Client: The target is a DUF1844 domain-containing protein from Deltaproteobacteria: MDQKSETNSINFETFVLSLATATFVALGEIENPVSKKKESNLEAAKQNIDILELLVQKTKSNLSEREDKLIQDVLYETRLRYVEKQKQ

The starting antibody Fv, numbered sequentially along each chain: VH: QVQLQQPGAELVRPGASVKLSCKASGYRFLFTSTNWFKQRPDQGLEWIGRIFVINLLTHYNQKFKDKAILTVDRSSSTAYMQLSSLTSEDSAVYYCTRPRRSPDSSNGGDYWGQGTSVTVSS VL: DVVMTQTPLSLPVSLGDQASISCRSSQTVLDSDGNNLLHWYLQKPGQSPKLLIYKASNRASGVPDRFSGSGSGTDFTLKISRVEAEDLGVYFCSQGFNDTMTFGGGTKLEIK

Predicted complex (target, then binder):
């Protein structure tokens, strides 16, 4: 996010980035903003991925090319890291 | 191919600031972090800090918290480090790095740029 | 701060020798999953560092199997079973505990 000011607009891209960030926090990839520690919670990560999957379903045929690429990239990356973390 | 492109050299005056760039290619910049390191001639490596691209969260080595500012430009896939109030002790090679995808990661030192040699002289 | 101490500072060898480099941390460097966040790098002359071993014992991609890492707690070792000319340079250990990074002072592997 912009460090000099809060974003003045909420759009699909910023919403998807927010969900992606929450998923990476739950995967232990990014520190938790409250605890200030890297912690994993695979159950929460799975829930966030399910939310992303639901968004893809509900927005089918209504996304710009850029929006669709973003959410597909986020899904791919979060699913991959979720599976990798499970094997740990 | 993963690449982290850094300019080779910067010549700057004492007391000035410099902004070092690190252009990323060959990977999804948004989903990684960028780390920065300092290496003076014939000396070990010092970690300066890290920035997570997706949420701009920064972690600094305490030694560098008043010296370095880390930022990114997501649209150009470029990380930046600004060094302020330069002295001769800031003359060094500065590297940017990124991690491999977890779990095969070494906390950020997995891929290294070529380094930028900063020389502080009048 | 976690202090990393490498020994020796200089390690002269003949090609084909076995080499062993020690790294000691001032405290344990475990992550929440029990991994030792201890890594090894090689810096050849004129080049940036390259990762050799991550999490104490795992070889990075493309690293020959003559390199092995071991250790736990605070004592870690990098071994090279048969030194080749391309292995010459400075070796660094590093730790990643608590999302920080610190490095050992380096070990120069050089020809006798």
């Amino acid at each position: 996010m912009d460090q000099k000011s809060e974003t003045n607009s909420i759009n699909f891209e910023t919403f998807v980035l927010s969900l992606a960030t929450a998923t990476f926090v739950a995967l232990g990839e990014i520190e938790n903003p409250v605890s200030k520690k890297k912690e994993s919670n695979l159950e929460a990560a799975k829930q966030n991925i399910d939310i992303l999957e639901l968004l893809v379903q509900k927005t089918k045929s209504n996304l710009s090319e850029r929006e669709d690429k973003l959410i597909q990239d986020v899904l791919y990356e979060t699913r991959l890291r979720y599976v990798e973390k499970q094997k740990q | 191919q993963v690449q982290l492109q850094q300019p080779g050299a910067e010549l700057v005056r004492p007391g000035a600031s410099v902004k070092l760039s690190c252009k990323a290619s060959g990977y999804r910049f948004l989903f990684t972090s960028t780390n920065w390191f300092k290496q003076r001639p014939d000396q070990g490596l010092e970690w300066i800090g890290r920035i997570f691209v997706i949420n701009l969260l920064t972690h600094y080595n305490q030694k560098f918290k008043d010296k370095a500012i880390l930022t990114v430009d997501r649209s150009s896939s470029t990380a930046y480090m600004q060094l302020s109030s330069l002295t001769s002790e800031d003359s060094a090679v500065y590297y940017c790095t990124r991690p491999r995808r977890s779990p095969d990661s070494s906390n950020g030192g997995d891929y290294w740029g070529q380094g930028t040699s900063v020389t502080v002289s009048s | 701060d976690v202090v990393m101490t490498q020994t020796p500072l200089s390690l002269p060898v003949s090609l084909g020798d076995q080499a062993s480099i020690s790294c000691r941390s001032s405290q344990t460097v475990l992550d929440s999953d029990g991994n030792n966040l201890l890594h090894w790098y090689l810096q050849k002359p004129g080049q940036s560092p390259k990762l050799l071993i991550y999490k104490a014992s795992n070889r990075a991609s493309g690293v020959p199997d003559r390199f092995s890492g071991s250790g736990s707690g605070t004592d870690f070792t990098l071994k090279i079973s048969r030194v080749e000319a391309e292995d010459l340079g400075v070796y660094f250990c590093s730790q990643g505990f608590n999302d920080t990074m610190t490095f050992g002072g380096g070990t120069k592997l050089e020809i006798k």

Consultant: Every structure and outcome here is a computed prediction, not a measurement.

Client: Assume heavy-chain R28Y and light-chain D99E are introduced. Is binding predicted to drop?

Consultant: Yes, it's predicted to drop sharply. R28 in CDR-H1 forms salt bridges with target D73 and E77, and D99 in CDR-L3 with target K38. The variant has no reliable pose. Tyrosine cannot replace arginine's charge, though either edit could be responsible.

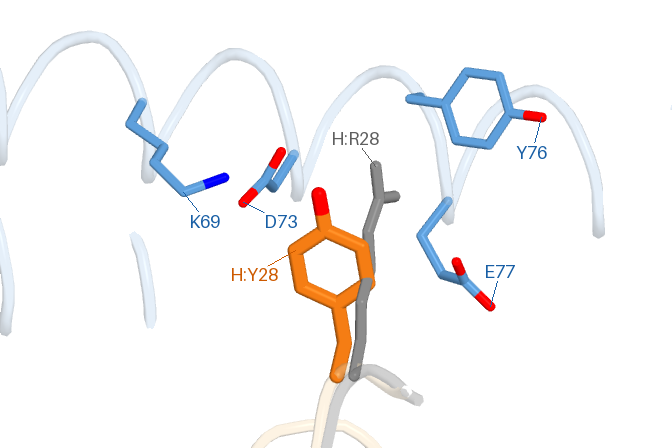
Heavy-chain R28Y overlaid near target D73 and E77, with old side chains gray, new ones orange and target residues blue. Throughout, dashed lines are the polar contacts of just the one model drawn; the discussion ignores those that don't recur across predictions.

Client: Does heavy-chain R28K/F52Y/P103I/D104S bring stronger binding than the incumbent, still the starting design?

Consultant: Yes, stronger binding is predicted, and these edits carry forward. The pose shifts, with K28 bridging only to target D73. In CDR-H2, Y52 still rests on target I30 and adds a hydrogen bond to target E31, which heavy-chain R50 now pairs with too. Two previously idle CDR-H3 positions engage: I103 against target F24, E29 and I30, and S104 hydrogen-bonding to target K38 and the E29 backbone. The edits share the credit.

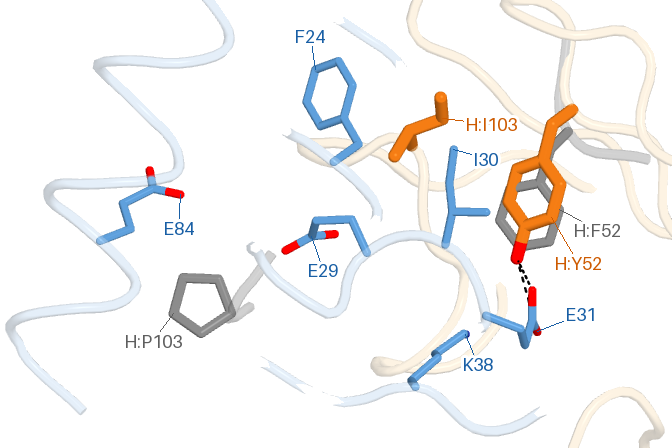
Heavy-chain F52Y/P103I with target F24, E29, I30 and E31.

Client: Predict the effect of heavy-chain T34I/R101N/G109I on complex formation.

Consultant: It's predicted to be favoured, making this the incumbent. R101 in CDR-H3 only grazes target R81 and E84, whereas N101 hydrogen-bonds to target E29 and R81. Heavy-chain S102 and I103 also reach that arginine, which plausibly prefers a neutral neighbour. Positions 34 and 109 make no lasting contact before or after.

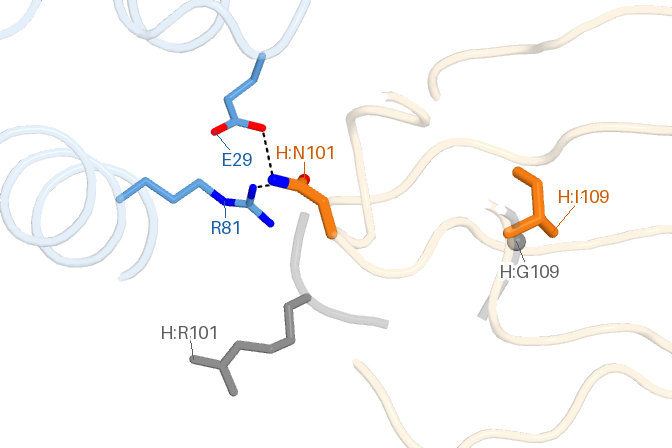
Heavy-chain R101N/G109I, overlaid on the new pose, with target E29 and R81.

Client: With heavy-chain L57F/N101G/I103L and light-chain D99S, is binding tightened or loosened?

Consultant: Neither, by the prediction, so the incumbent stays. F57 gains contact with target E31 and P33, and S99 removes a negative charge beside that glutamate. But G101 loses asparagine's hydrogen bonds, and L103 no longer reaches target R81. Gains and losses may cancel.

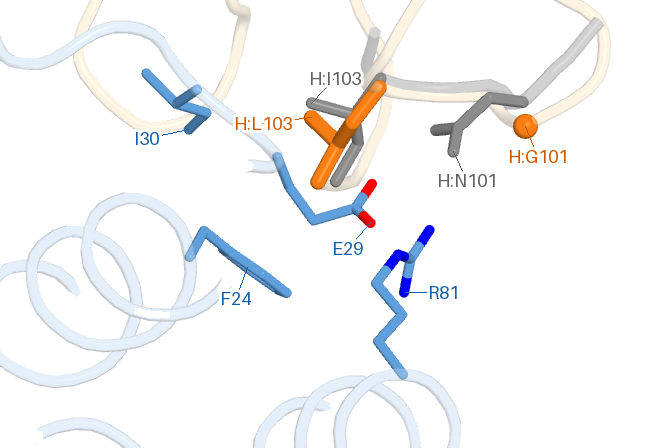
Heavy-chain N101G/I103L with target F24, E29, I30 and R81.

Client: Should light-chain D99S/T100V be avoided?

Consultant: No, it boosts predicted binding, and both edits are kept. D99 pairs with target K38 but sits near the like-charged target E31. Serine gives up the salt bridge and hydrogen-bonds to that glutamate, which heavy-chain H59 now touches too. Trading repulsion for a bond is a likely explanation, though V100, away from the target, could contribute.

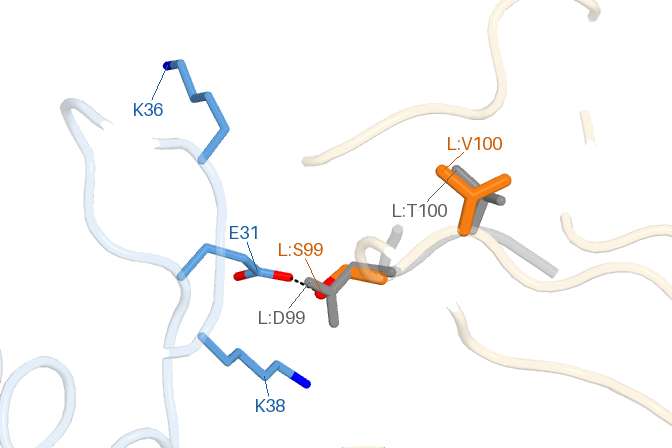
Light-chain D99S/T100V with target E31, K36 and K38.

Client: Claim: heavy-chain F31H/Y52W/L56W binds better than the incumbent. Agree or disagree?

Consultant: Disagree; it's predicted to bind far worse, in a different pose. F31 in CDR-H1 nestles among target F24, D73, V74 and E77, but the more polar H31 ends up by target E13 and L17. W52 leaves target I30 and E31 for A20, F24 and E77. Position 56 stays out of contact. Two anchors seem lost together.

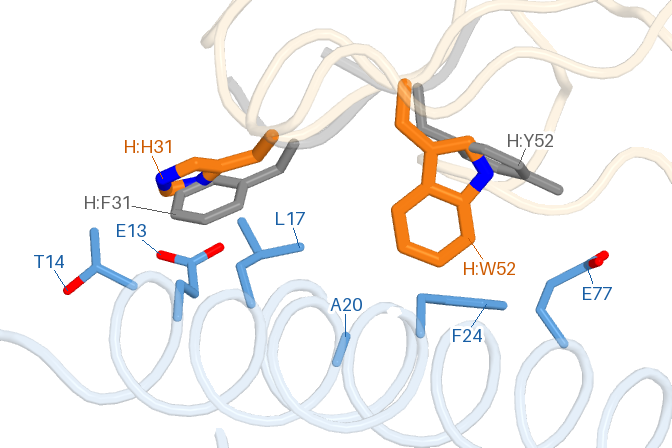
Heavy-chain F31H/Y52W, overlaid on the new pose, with target E13, L17, F24 and E77.

Client: Assume heavy-chain N101Q and light-chain S32Y go in. Is binding predicted to drop?

Consultant: Yes, steeply, and no dependable pose emerges. Glutamine may be too long for N101's bonds to target E29 and R81. Or tyrosine may crowd target K38 and E39, which S32 in CDR-L1 only brushes.

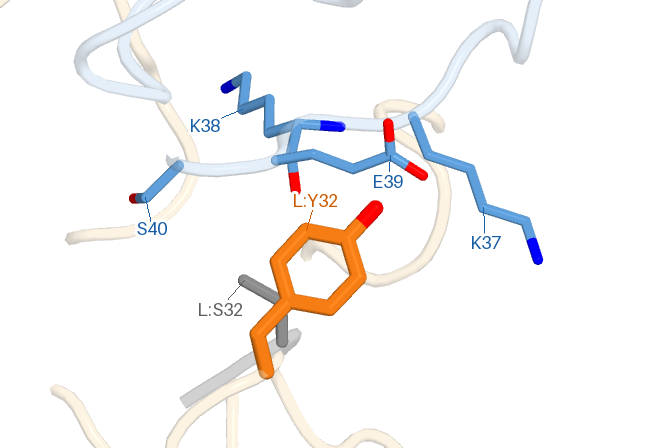
Light-chain S32Y overlaid near target K38 and E39.

Client: Does heavy-chain R50K/Y52W with light-chain S99H outdo the incumbent?

Consultant: No, predicted binding weakens greatly. K50 keeps the salt bridge to target E31, and H99 keeps its hydrogen bond there while also touching target K38. W52 stays against target I30 and E31 but lacks tyrosine's hydroxyl bond. That loss may matter, though the contacts hardly explain so large a fall.

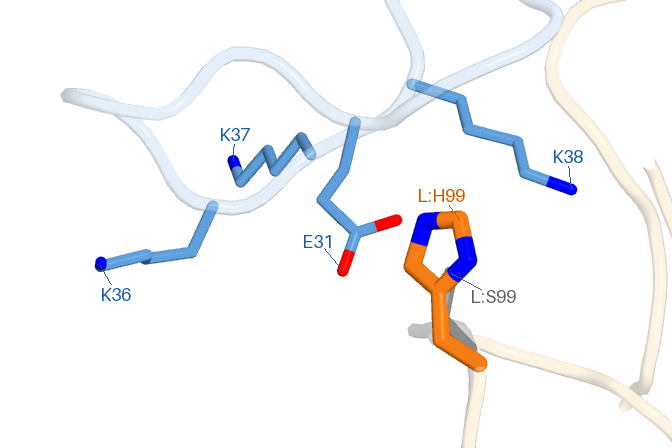
Light-chain S99H with target E31, K36 and K38.

Client: Predict how heavy-chain L30K/I54W/S104D with light-chain N98R affects complex formation.

Consultant: It's predicted to be strongly disfavoured. K30 leaves the hydrophobic target L17 to pair with target D73, which heavy-chain K28 loses. I54 sits on target L17, A20 and F24; the bulkier W54 swaps A20 for I30 and hydrogen-bonds to target T21. D104 bridges to target K38, and R98 makes no lasting contact. Meanwhile heavy-chain R50 and Y52 lose their bonds to target E31, so the new contacts apparently cost better ones.

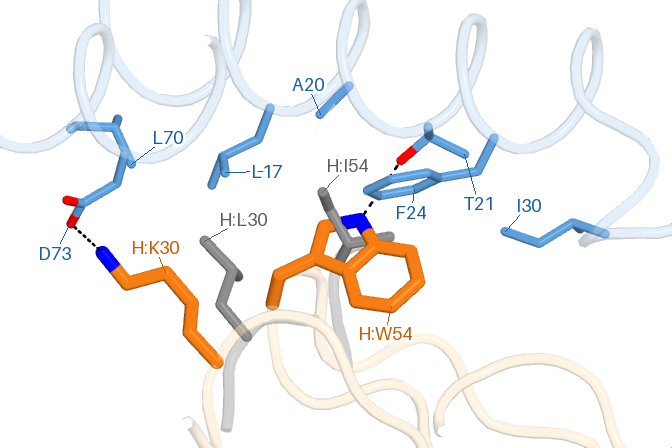
Heavy-chain L30K/I54W with target L17, T21, F24 and D73.

Client: With heavy-chain I34T/N101R, is binding tightened or loosened?

Consultant: Loosened, in the prediction. Both edits restore starting residues, and position 34 still misses the target. R101 bridges to target E84 and keeps a backbone bond to target R81, but loses asparagine's side-chain bonds to target E29 and R81. Those look more valuable, although T34 may act indirectly.

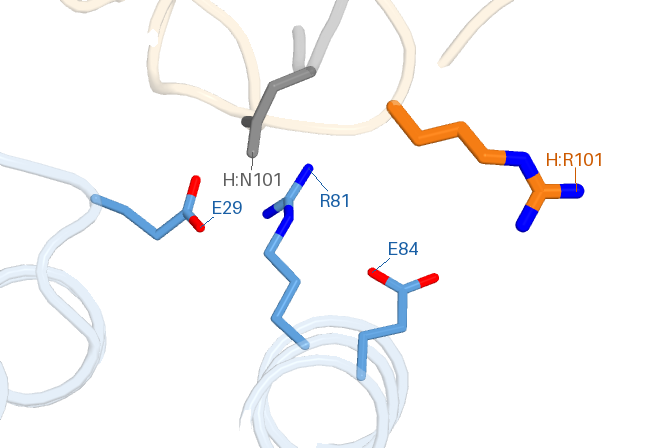
Heavy-chain N101R with target E29, R81 and E84.

Client: Should heavy-chain F31M/S102T/S105Y with light-chain S99T be avoided?

Consultant: Yes, predicted binding drops heavily. M31 touches the same target residues as phenylalanine, T102 keeps the bond to target R81, and Y105 adds one to target E31. T99, however, loses its bond to that glutamate. That, or replacing a flat ring with flexible methionine, may be the cost.

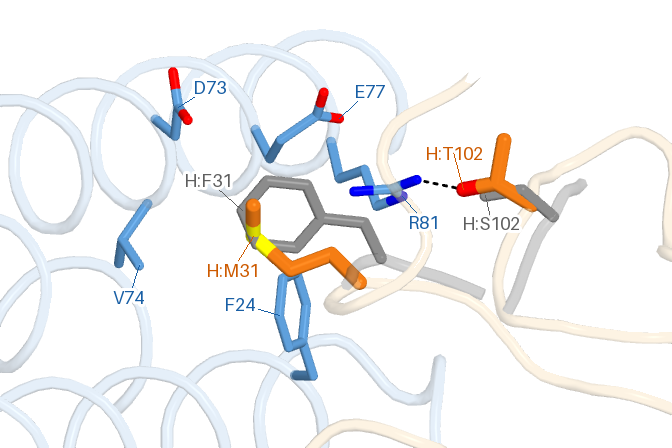
Heavy-chain F31M/S102T with target F24, V74, E77 and R81.

Client: Claim: heavy-chain F31Y with light-chain D33L beats the incumbent. Agree or disagree?

Consultant: Disagree; predicted binding is much weaker, with no trustworthy pose. Leucine cannot keep the salt bridge from D33 in CDR-L1 to target K85, and tyrosine's hydroxyl may fit poorly by target F24 and V74.

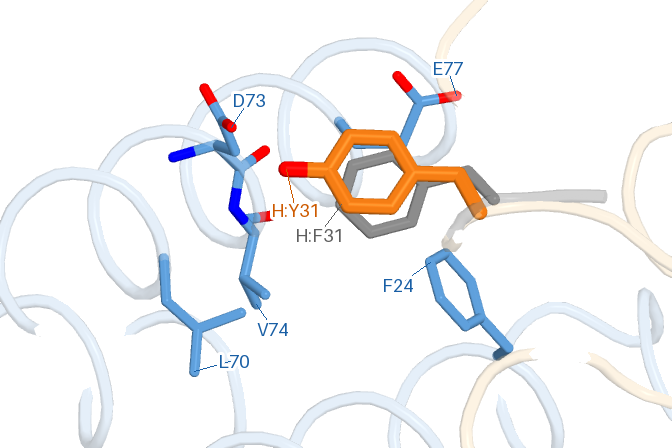
Heavy-chain F31Y overlaid near target F24, D73, V74 and E77.

Client: Assume heavy-chain F31W/R50L and light-chain S99A are introduced. Is binding predicted to drop?

Consultant: Yes, by a wide margin. W31 keeps phenylalanine's neighbours, but L50 and A99 lose contact altogether. Target E31 is stripped of a salt bridge and a hydrogen bond, a plausible cause, though tryptophan's bulk may also hurt.

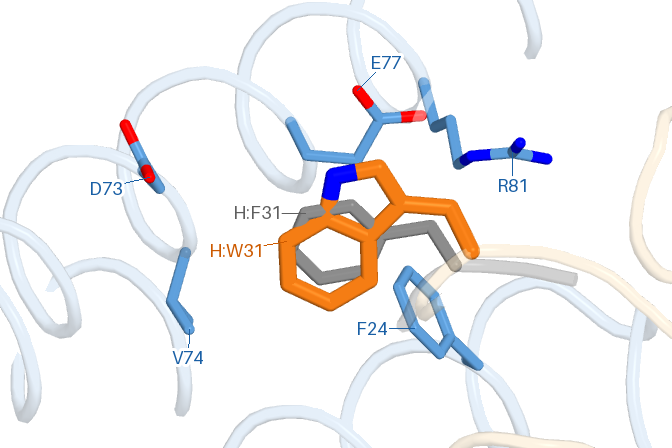
Heavy-chain F31W with target F24, D73, V74 and E77.

Client: Does heavy-chain F31I/R50H/Y52F/I103W bind more strongly than the incumbent?

Consultant: No, it's predicted to be far weaker, and its placement is uncertain. Mostly neutral histidine and hydroxyl-free phenylalanine would serve target E31 poorly. The other two edits reshape side chains lying against target F24.

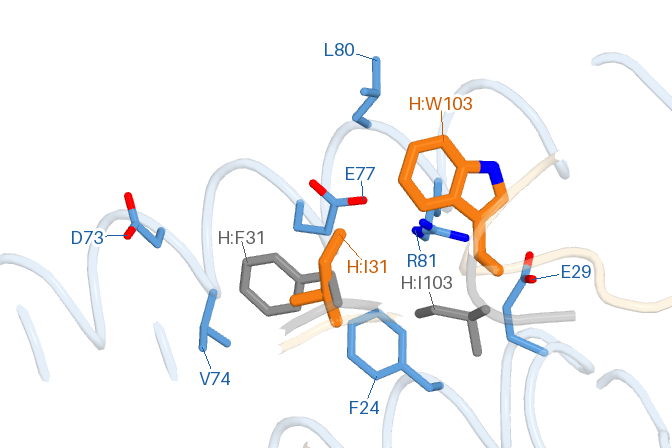
Heavy-chain F31I/I103W overlaid near target F24, E29, V74 and R81.

Client: Predict the effect of heavy-chain F31I/S104L with light-chain D33A/S99G on complex formation.

Consultant: It's predicted to be heavily disfavoured, without a settled pose. Besides losing the ring at 31, the binder gives up the polar groups that hold target K38, K85 and E31. No single edit can be blamed.

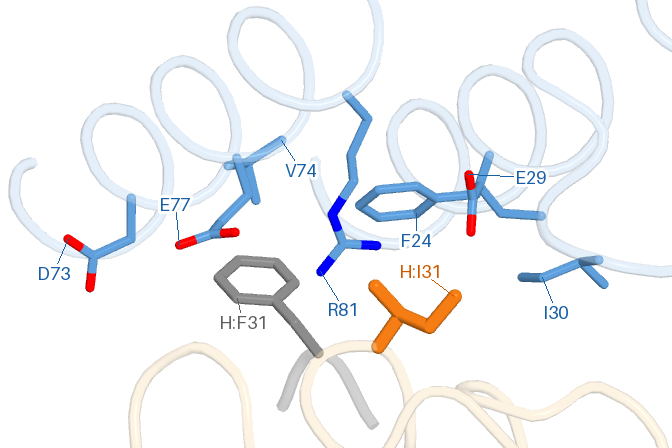
Heavy-chain F31I with target F24, D73, V74 and E77.

Client: With heavy-chain L57V and light-chain F97A, is binding tightened or loosened?

Consultant: Tightened, according to the prediction, and this becomes the incumbent. These CDR-H2 and CDR-L3 side chains both shrink, but neither holds the target before or after, so contacts don't explain the gain.

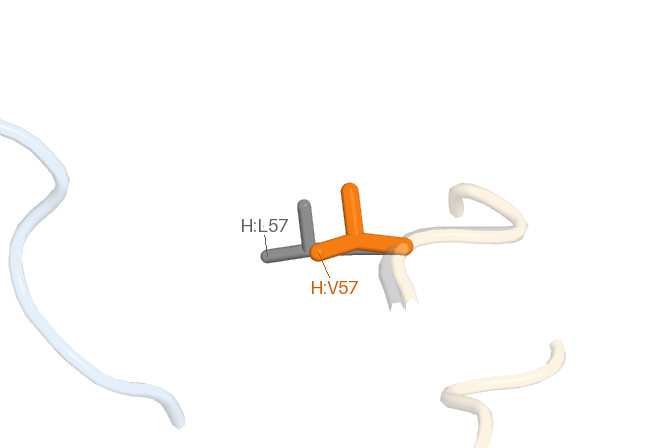
Heavy-chain L57V, with no target residue close enough to draw.

Client: Should heavy-chain F31H/R50H/S105T be avoided?

Consultant: Yes, predicted binding falls a long way, and the pose is unresolved. S105 only skims target K38, so likelier causes are the more polar ring by target F24 and V74 and the loss of arginine's charge at target E31.

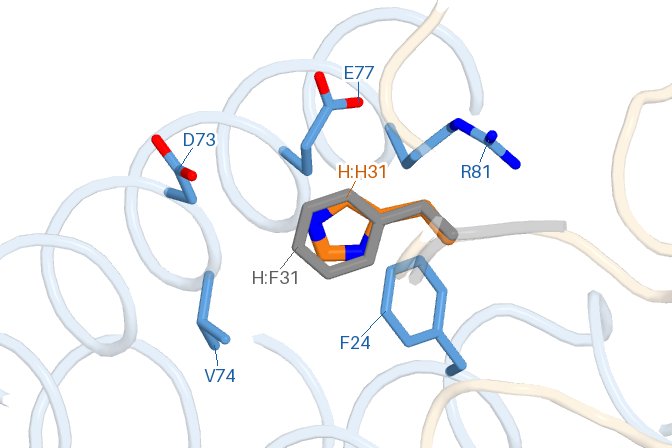
Heavy-chain F31H with target F24, D73, V74 and E77.

Client: Which design is best overall?

Consultant: The one with heavy-chain R28K/T34I/F52Y/L57V/R101N/P103I/D104S/G109I and light-chain F97A/D99S/T100V. It has a confidently modelled interface and far better predicted binding than the start.

Its sequence: VH: QVQLQQPGAELVRPGASVKLSCKASGYKFLFTSINWFKQRPDQGLEWIGRIYVINLVTHYNQKFKDKAILTVDRSSSTAYMQLSSLTSEDSAVYYCTRPRNSISSSNGIDYWGQGTSVTVSS VL: DVVMTQTPLSLPVSLGDQASISCRSSQTVLDSDGNNLLHWYLQKPGQSPKLLIYKASNRASGVPDRFSGSGSGTDFTLKISRVEAEDLGVYFCSQGANSVMTFGGGTKLEIK

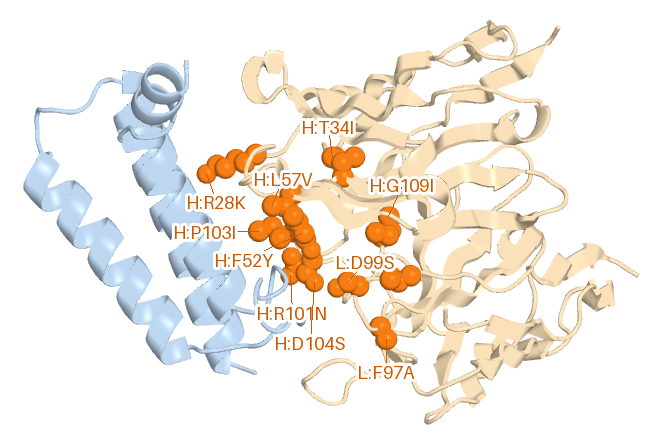
The final complex, target pale blue and binder pale orange, with side chains changed from the start as orange spheres.

Client: What does this target want from a binder?

Consultant: The predictions favour hydrophobic heavy-chain side chains on its helical face: F31 against target F24 and V74, L30 and I54 by target L17, and I103 over target F24 and I30.

Polar partners surround that core. Target E31 takes heavy-chain R50's charge and the hydroxyls of heavy-chain Y52 and light-chain S99. Target R81 suits neutral heavy-chain N101 and S102, and target K38 takes small serines at heavy-chain 104 and light-chain 32. Salt bridges join heavy-chain K28 to target D73 and light-chain D33 to target K85.

The predictions discourage removing target E31's partners, putting an acid beside it, or enlarging heavy-chain 52, 54 or 101. Every round replacing heavy-chain F31 also fares far worse. Edits always come in groups here, so each single-position preference remains an inference.